The awkward thing about this site is that it is greasy and heavily charged at once. The target offers helical surface plus a short tail, with leucines and aromatics set among acids and bases that sit close together. A binder has to cover the greasy patches while giving each charge a suitable partner, and a side chain that suits one neighbour can easily offend the next.

The target is a DUF5659 domain-containing protein from Lachnospiraceae, and the binder is an antibody Fv, with HC for the heavy chain and LC for the light chain. Nothing below has been tested at the bench: the structures and the effects are all model predictions.

Target sequence: MVSSNITGKKYDPASVAYIANIKQSYLYLRNNANLLDILYTNTKSGSLVFVFEKNDQLKELYELWNRHELV

Starting binder, HC and LC: VH: EVQLVESGGGLVKPGGSLRLSCAASGFTFSNFSMNWVRQAPGKGLEWVGRIYSKADGGPTDYAAPVKGRFTISRDDSKNTLYLQMNSLKSEDTAVYYCTTRIGNEEELYLSDYWGQGTLVTVSS VL: QSVLTQPPSVSGAPGQRVTISCTGSSSNMGPSSFVYWYQQLPGTAPKLIIYGNSNRPSGVPDRFSASKSGPSASLAITGLQAEDEADYYCQSPGKKDYKVYVFGTGTKVTVL

Numbering runs sequentially along each chain as shown, so don't expect Kabat positions. In the starting model, HC sat mostly over the target's R67 to E69 stretch and reached K23, Y26 and R30 through CDR-H3. LC covered Q57 to L64. Each round below was compared with the current lead, which changed only when a variant was predicted to beat it.

## Round 1: HC F32Y

As for F32Y in CDR-H1 of HC, the binder was predicted to end up binding about as well as before, so the lead stayed put. F32 packed against the target's H68, and Y32 did the same. The ring is probably what counts here, with the added hydroxyl finding no partner of its own.

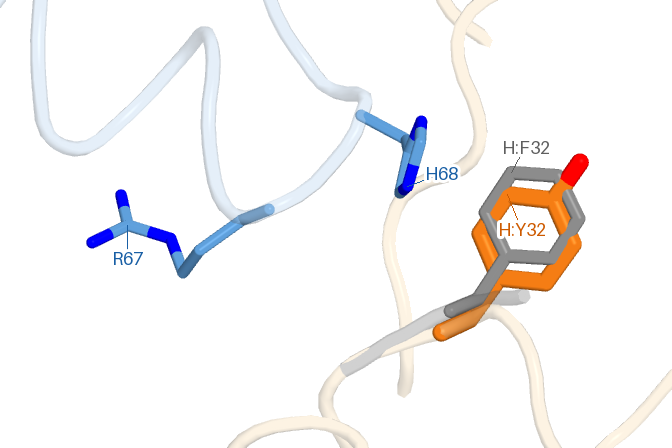
HC F32Y beside target residues R67 and H68, with the old side chain in gray, the new one in orange and the target in blue. Only one of the repeated predictions is pictured each time, with dashes for its possible hydrogen bonds; the text counts only contacts that most of the models share.

## Round 2: LC Y51L

For Y51L, a framework replacement in LC, predicted binding to the target was lower, and the lead was kept. Y51 had packed against the target's V71, while L51 only grazed it. Leucine is greasy too, but it lacks the broad ring, which may be why it covered V71 less well. HC F32 and S33 also lost their contacts with H68 and R67.

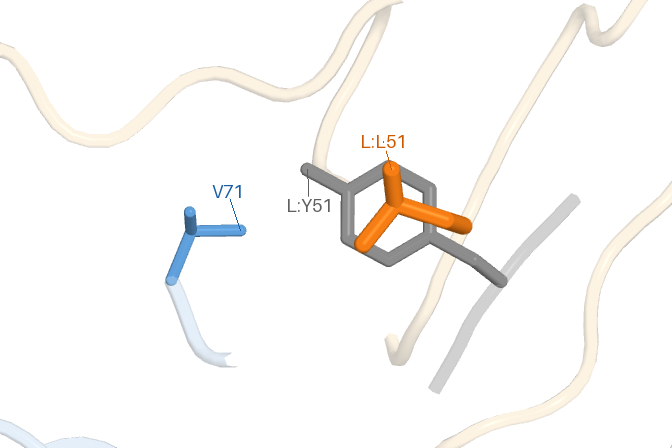
LC Y51L and target residue V71.

## Round 3: LC Y36F

After Y36F in CDR-L1 of LC, the predicted affinity for the target was the same, and the lead did not change. Y36 made only light contact with the target's L64 and E69; F36 kept the touch on L64 and lost the one on E69. The hydroxyl, the only thing removed, seems to have been doing little.

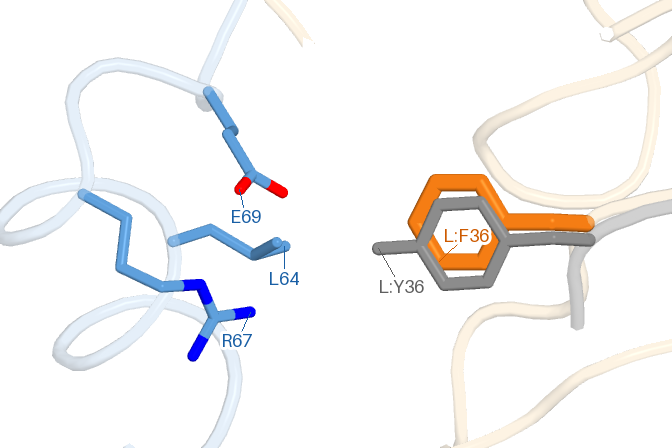
LC Y36F with target residues L64, R67 and E69.

## Round 4: LC F34W with LC Y36K

Mutant F34W plus Y36K, both in CDR-L1 of LC; target binding was predicted to be diminished, and the lead stood. F34 had packed on the target's E60, L61 and L64, but W34 packed only on L64, though its backbone hydrogen bond to E60 survived. K36 gained a salt bridge with E69. One reading is that the new charge pair did not repay the lost packing, but the two replacements were never separated.

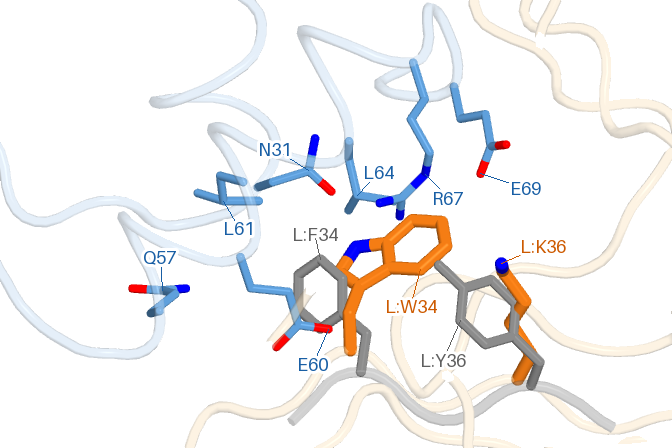
LC F34W and LC Y36K among target residues N31, Q57, E60, L61, L64, R67 and E69.

## Round 5: HC G103W with LC Y98D

It would seem that G103W in CDR-H3 of HC, together with Y98D in CDR-L3 of LC, left the predicted affinity for the target far lower. The lead was retained. G103 had paired backbone to backbone with the target's H68, and LC Y98 had packed on K59 and E63. The model could not settle on a placement for the double variant, so there are no new contacts to read. Tryptophan's bulk in place of a glycine is a plausible culprit, but the blame can't be assigned.

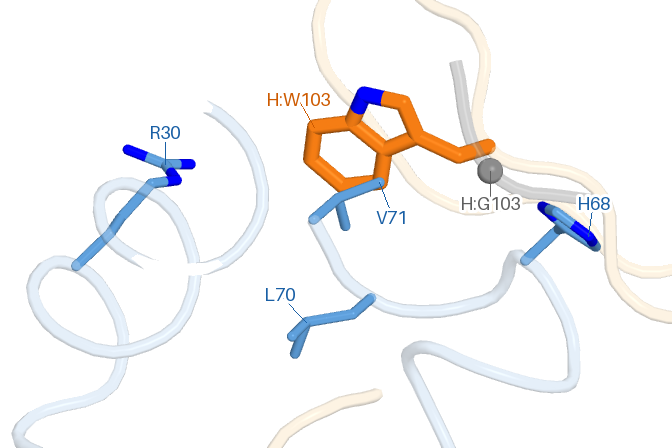
HC G103W laid onto the earlier design's pose, near target residues R30, H68, L70 and V71.

## Round 6: LC S32R

As for S32R in CDR-L1 of LC, the binder was predicted to do about as well as before, so it was not carried forward. S32 packed on the target's Q57, and so did R32. Despite its length and positive charge, the arginine picked up no salt bridge, which fits the flat result.

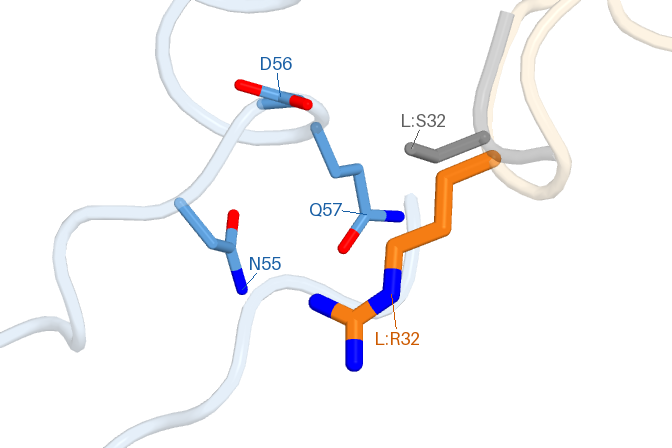
LC S32R with target residues N55, D56 and Q57.

## Round 7: HC G103A with LC Y101E

For G103A in CDR-H3 of HC combined with Y101E in CDR-L3 of LC, predicted binding was steady, and the lead remained. A103 gave up the backbone pairing with the target's H68 and packed on E69 instead. At LC 101, tyrosine's hydrogen bond and packing on R67 gave way to a salt bridge from the glutamate. Acid against base is a sound match, and it may have offset the loss at 103, though the pair can't be untangled.

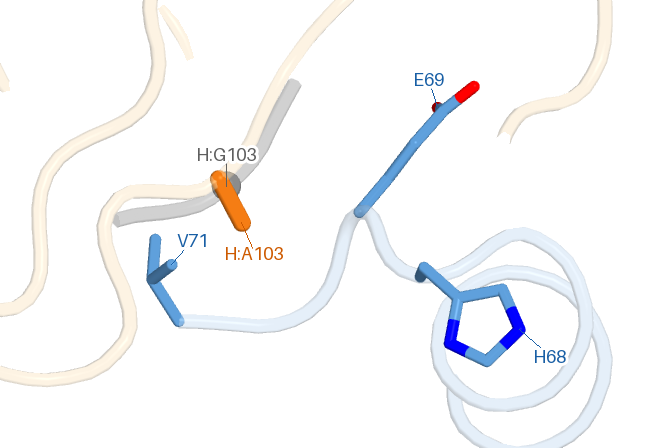
HC G103A with target residues H68, E69 and V71.

## Round 8: LC S32D

After S32D in CDR-L1 of LC, the predicted affinity for the target was higher, and this variant became the current lead. D32 packed on the target's Q57 just as the serine had, so its own contact doesn't explain the gain. The differences lay nearby: LC K96 formed a salt bridge with D56, LC Y98 hydrogen-bonded to D56, and LC F34 also packed on N31. Those may account for the improvement, even though LC Y101 lost its hydrogen bond to R67.

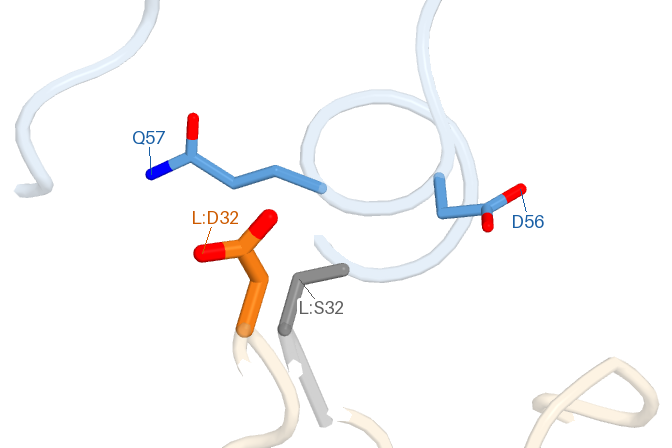
LC S32D with target residues D56 and Q57.

## Round 9: HC D56R

Mutant D56R, in CDR-H2 of HC; target binding was predicted to be enhanced, and the lead passed to this variant. The binder's D56 had merely brushed the target's N66 and H68, whereas R56 packed on N66 and hydrogen-bonded to it. The longer, polar side chain probably reached a polar neighbour that the aspartate could not engage. HC Y52 and LC Y101 each gained a hydrogen bond to R67, while the LC K96 and Y98 bonds to the target's D56 disappeared.

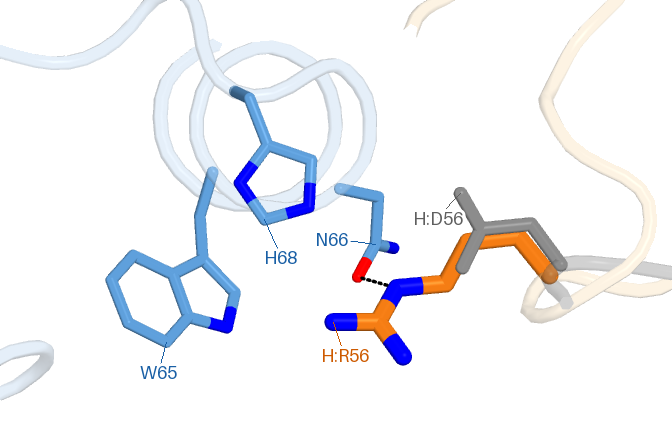
HC D56R with target residues W65, N66 and H68.

## Round 10: LC Y98P

It would seem that Y98P in CDR-L3 of LC left the predicted affinity for the target where it was, and the lead was unchanged. Y98 had packed on the target's K59 and E63; P98 packed on K59 and E60. The smaller ring still covered part of the same surface, which may be why little was lost.

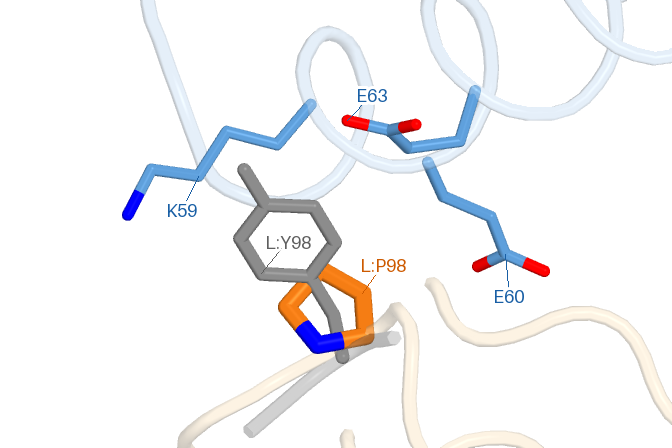
LC Y98P with target residues K59, E60 and E63.

## Round 11: HC L108F with LC F34I

As for L108F in CDR-H3 of HC with F34I in CDR-L1 of LC, the binder was predicted to end up binding much worse, and the lead held. F108 kept leucine's packing on the target's Y26 and R30 and added L27. I34 kept its backbone hydrogen bond to E60 and its packing there, but lost N31, L61 and L64. The contacts point towards the missing aromatic ring at LC 34, without proving it.

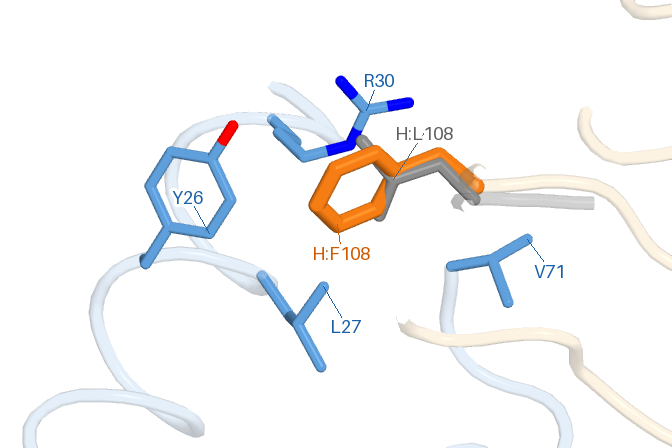
HC L108F with target residues Y26, L27, R30 and V71.

## Round 12: LC G30R with LC Y98P

For G30R in CDR-L1 and Y98P in CDR-L3, both in LC, predicted binding was steady, so neither was adopted. G30 had no lasting contact with the target, while R30 packed on D56 and formed a salt bridge with E60. P98 this time touched nothing consistently. The new charge pair may have made up for the contacts lost at 98, but that is only a guess.

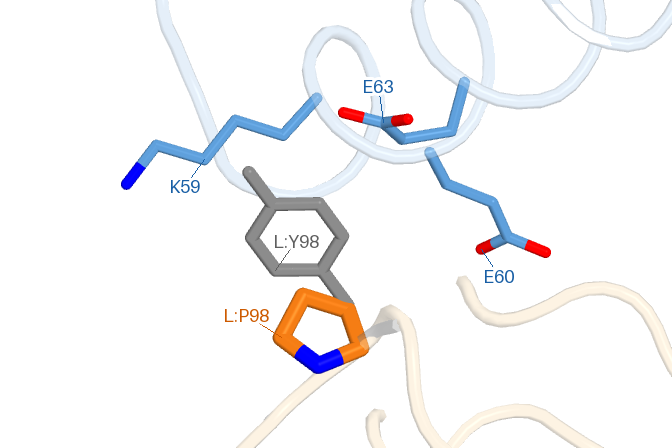
LC Y98P with target residues K59, E60 and E63.

## Round 13: LC K99Y

After K99Y in CDR-L3 of LC, the predicted affinity for the target was much lower, and the lead stayed. K99 had packed on the target's E63. With tyrosine there, the model found no placement it could trust, so no new contacts can be compared. Losing a positive charge beside an acid is a likely part of the problem.

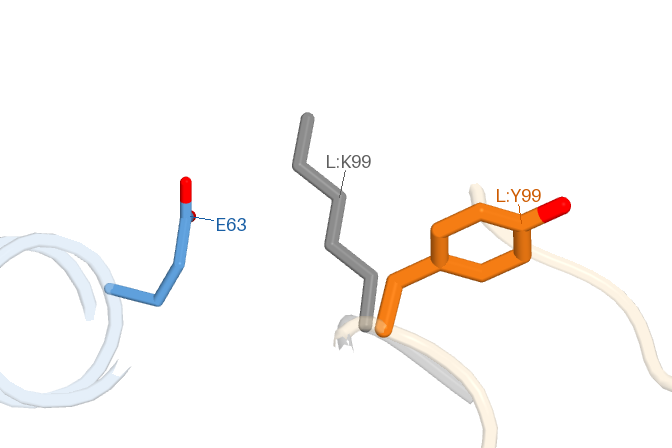
LC K99Y laid onto the earlier design's pose, with target residue E63.

## Round 14: HC R101K

Mutant R101K, in CDR-H3 of HC; target binding was predicted to be diminished, and the lead was kept. R101 had packed on the target's E69 and formed a salt bridge with it. K101 kept the packing but not the salt bridge. Both side chains are positive, so charge alone seems not to be enough; arginine's larger charged group apparently suits E69 better.

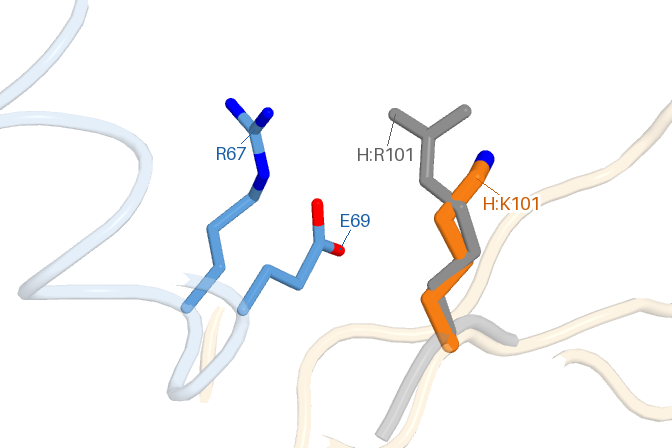
HC R101K with target residues R67 and E69.

## Round 15: LC G30R with LC P93N

It would seem that G30R in CDR-L1 and P93N in CDR-L3, both in LC, left the predicted affinity for the target higher, and the pair was carried forward as the new lead. R30 packed on the target's D56 and formed a salt bridge with E60. P93 had only packed on E60, whereas N93 also hydrogen-bonded to E60 and R67, as a polar side chain can. On the HC side, R50 gained a salt bridge with E63, while LC Y51 lost its packing on V71. The two replacements share the credit.

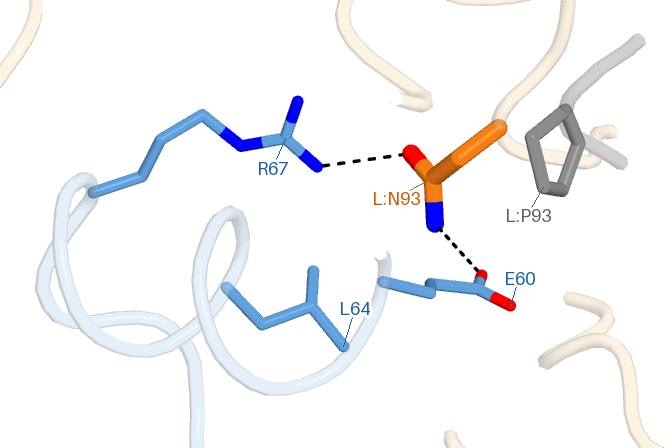
LC P93N with target residues E60, L64 and R67.

## Round 16: HC E105F with LC D32I

As for E105F in CDR-H3 of HC with D32I in CDR-L1 of LC, the binder was predicted to end up binding worse, and the lead stood. F105 packed on the target's K23, Y26 and L27, but gave up the glutamate's salt bridge with K23. I32 packed on D56 and Q57, and LC R30 lost its salt bridge with E60. More greasy contact apparently did not pay for the lost charge pairs, though either replacement could be responsible.

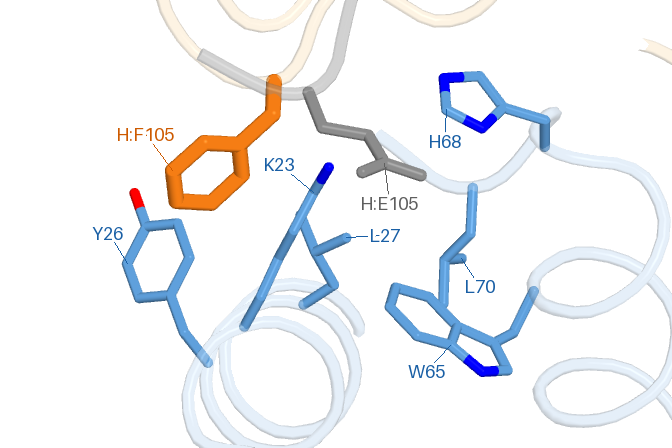
HC E105F with target residues K23, Y26, L27, W65, H68 and L70.

## Round 17: LC R30K with LC Y98H

For R30K in CDR-L1 and Y98H in CDR-L3, both in LC, predicted binding to the target was much lower, and the lead did not move. K30 switched its salt bridge from the target's E60 to D56. H98 kept the tyrosine's contacts and added a hydrogen bond to the backbone of D56. Neither change accounts for so large a drop. The loss of HC R50's salt bridge with E63 may contribute, but the contacts leave most of it unexplained.

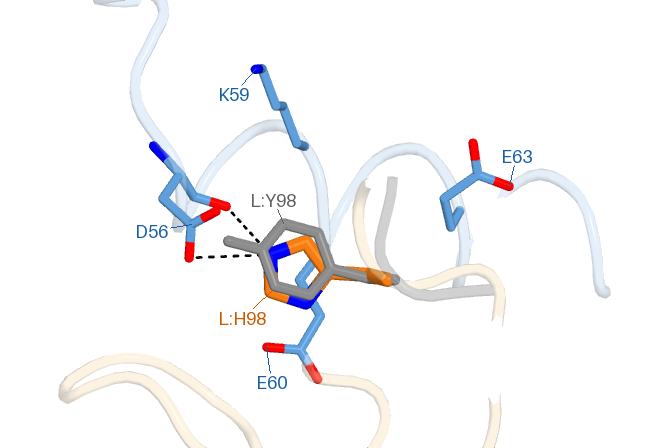
LC Y98H with target residues D56, K59, E60 and E63.

## Round 18: LC N93G

After N93G in CDR-L3 of LC, the predicted affinity for the target was lower, so the lead was retained. N93 had hydrogen-bonded to the target's E60 and R67 and packed on E60; G93 only skimmed E60. With no side chain, glycine could not replace those bonds, which is the likeliest reason for the drop. HC R50 also lost its salt bridge with E63.

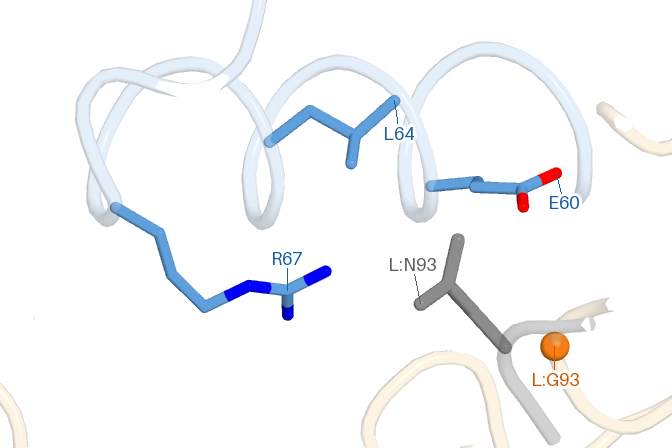
LC N93G with target residues E60, L64 and R67.

## Where it ended up, and what this target wants

The overall best was the round 15 design, predicted to be far better than the start. It carries HC D56R and LC G30R, S32D and P93N.

Final binder, HC and LC: VH: EVQLVESGGGLVKPGGSLRLSCAASGFTFSNFSMNWVRQAPGKGLEWVGRIYSKARGGPTDYAAPVKGRFTISRDDSKNTLYLQMNSLKSEDTAVYYCTTRIGNEEELYLSDYWGQGTLVTVSS VL: QSVLTQPPSVSGAPGQRVTISCTGSSSNMRPDSFVYWYQQLPGTAPKLIIYGNSNRPSGVPDRFSASKSGPSASLAITGLQAEDEADYYCQSNGKKDYKVYVFGTGTKVTVL

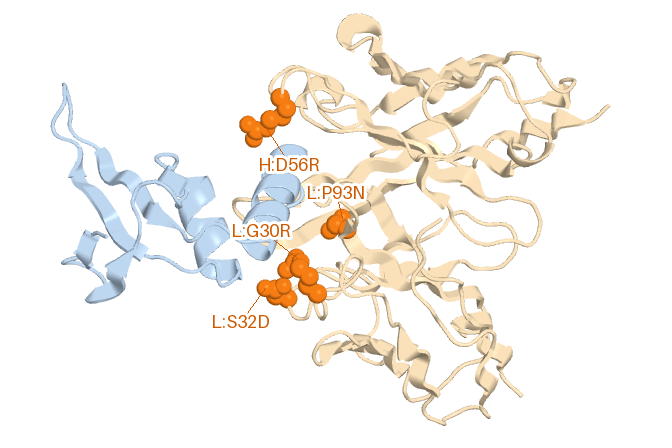
The whole final complex, with the target in pale blue, the binder in pale orange and the side chains that differ from the start as orange spheres.

On the HC side, the predictions favor arginine at 101 for the target's E69; lysine was not an equal substitute. They also favor an arginine at 56 to reach N66, and an aromatic at 32 against H68, where phenylalanine and tyrosine did equally well. An acid at 105 suits K23, though the phenylalanine tried there came with a second change. A small residue at 103 looks prudent, since alanine was tolerated in a pair and tryptophan appeared in a pair that failed badly.

On the LC side, F34 looks like the greasy anchor, covering N31, E60, L61 and L64. Both substitutes did worse, but each had company. Asparagine at 93 is better supported: it came in with G30R, and cutting it back to glycine alone was costly. Arginine at 30 suits the acids at D56 and E60, but its own share was never isolated. Aspartate at 32 helped by itself where arginine did nothing. Lysine at 99, beside E63, is worth keeping.

Some positions are less clear. LC 98 accepted proline twice, while aspartate and histidine appeared only in failing pairs. Tyrosine beat leucine at LC 51, yet its V71 contact was absent from the final design, so that contact may not be the whole story.

Overall, the predictions favor matching each target charge with an opposite one and keeping the ring at LC 34. They warn against trading a charge pair for extra grease, and against putting bulk where HC G103 meets the target's backbone.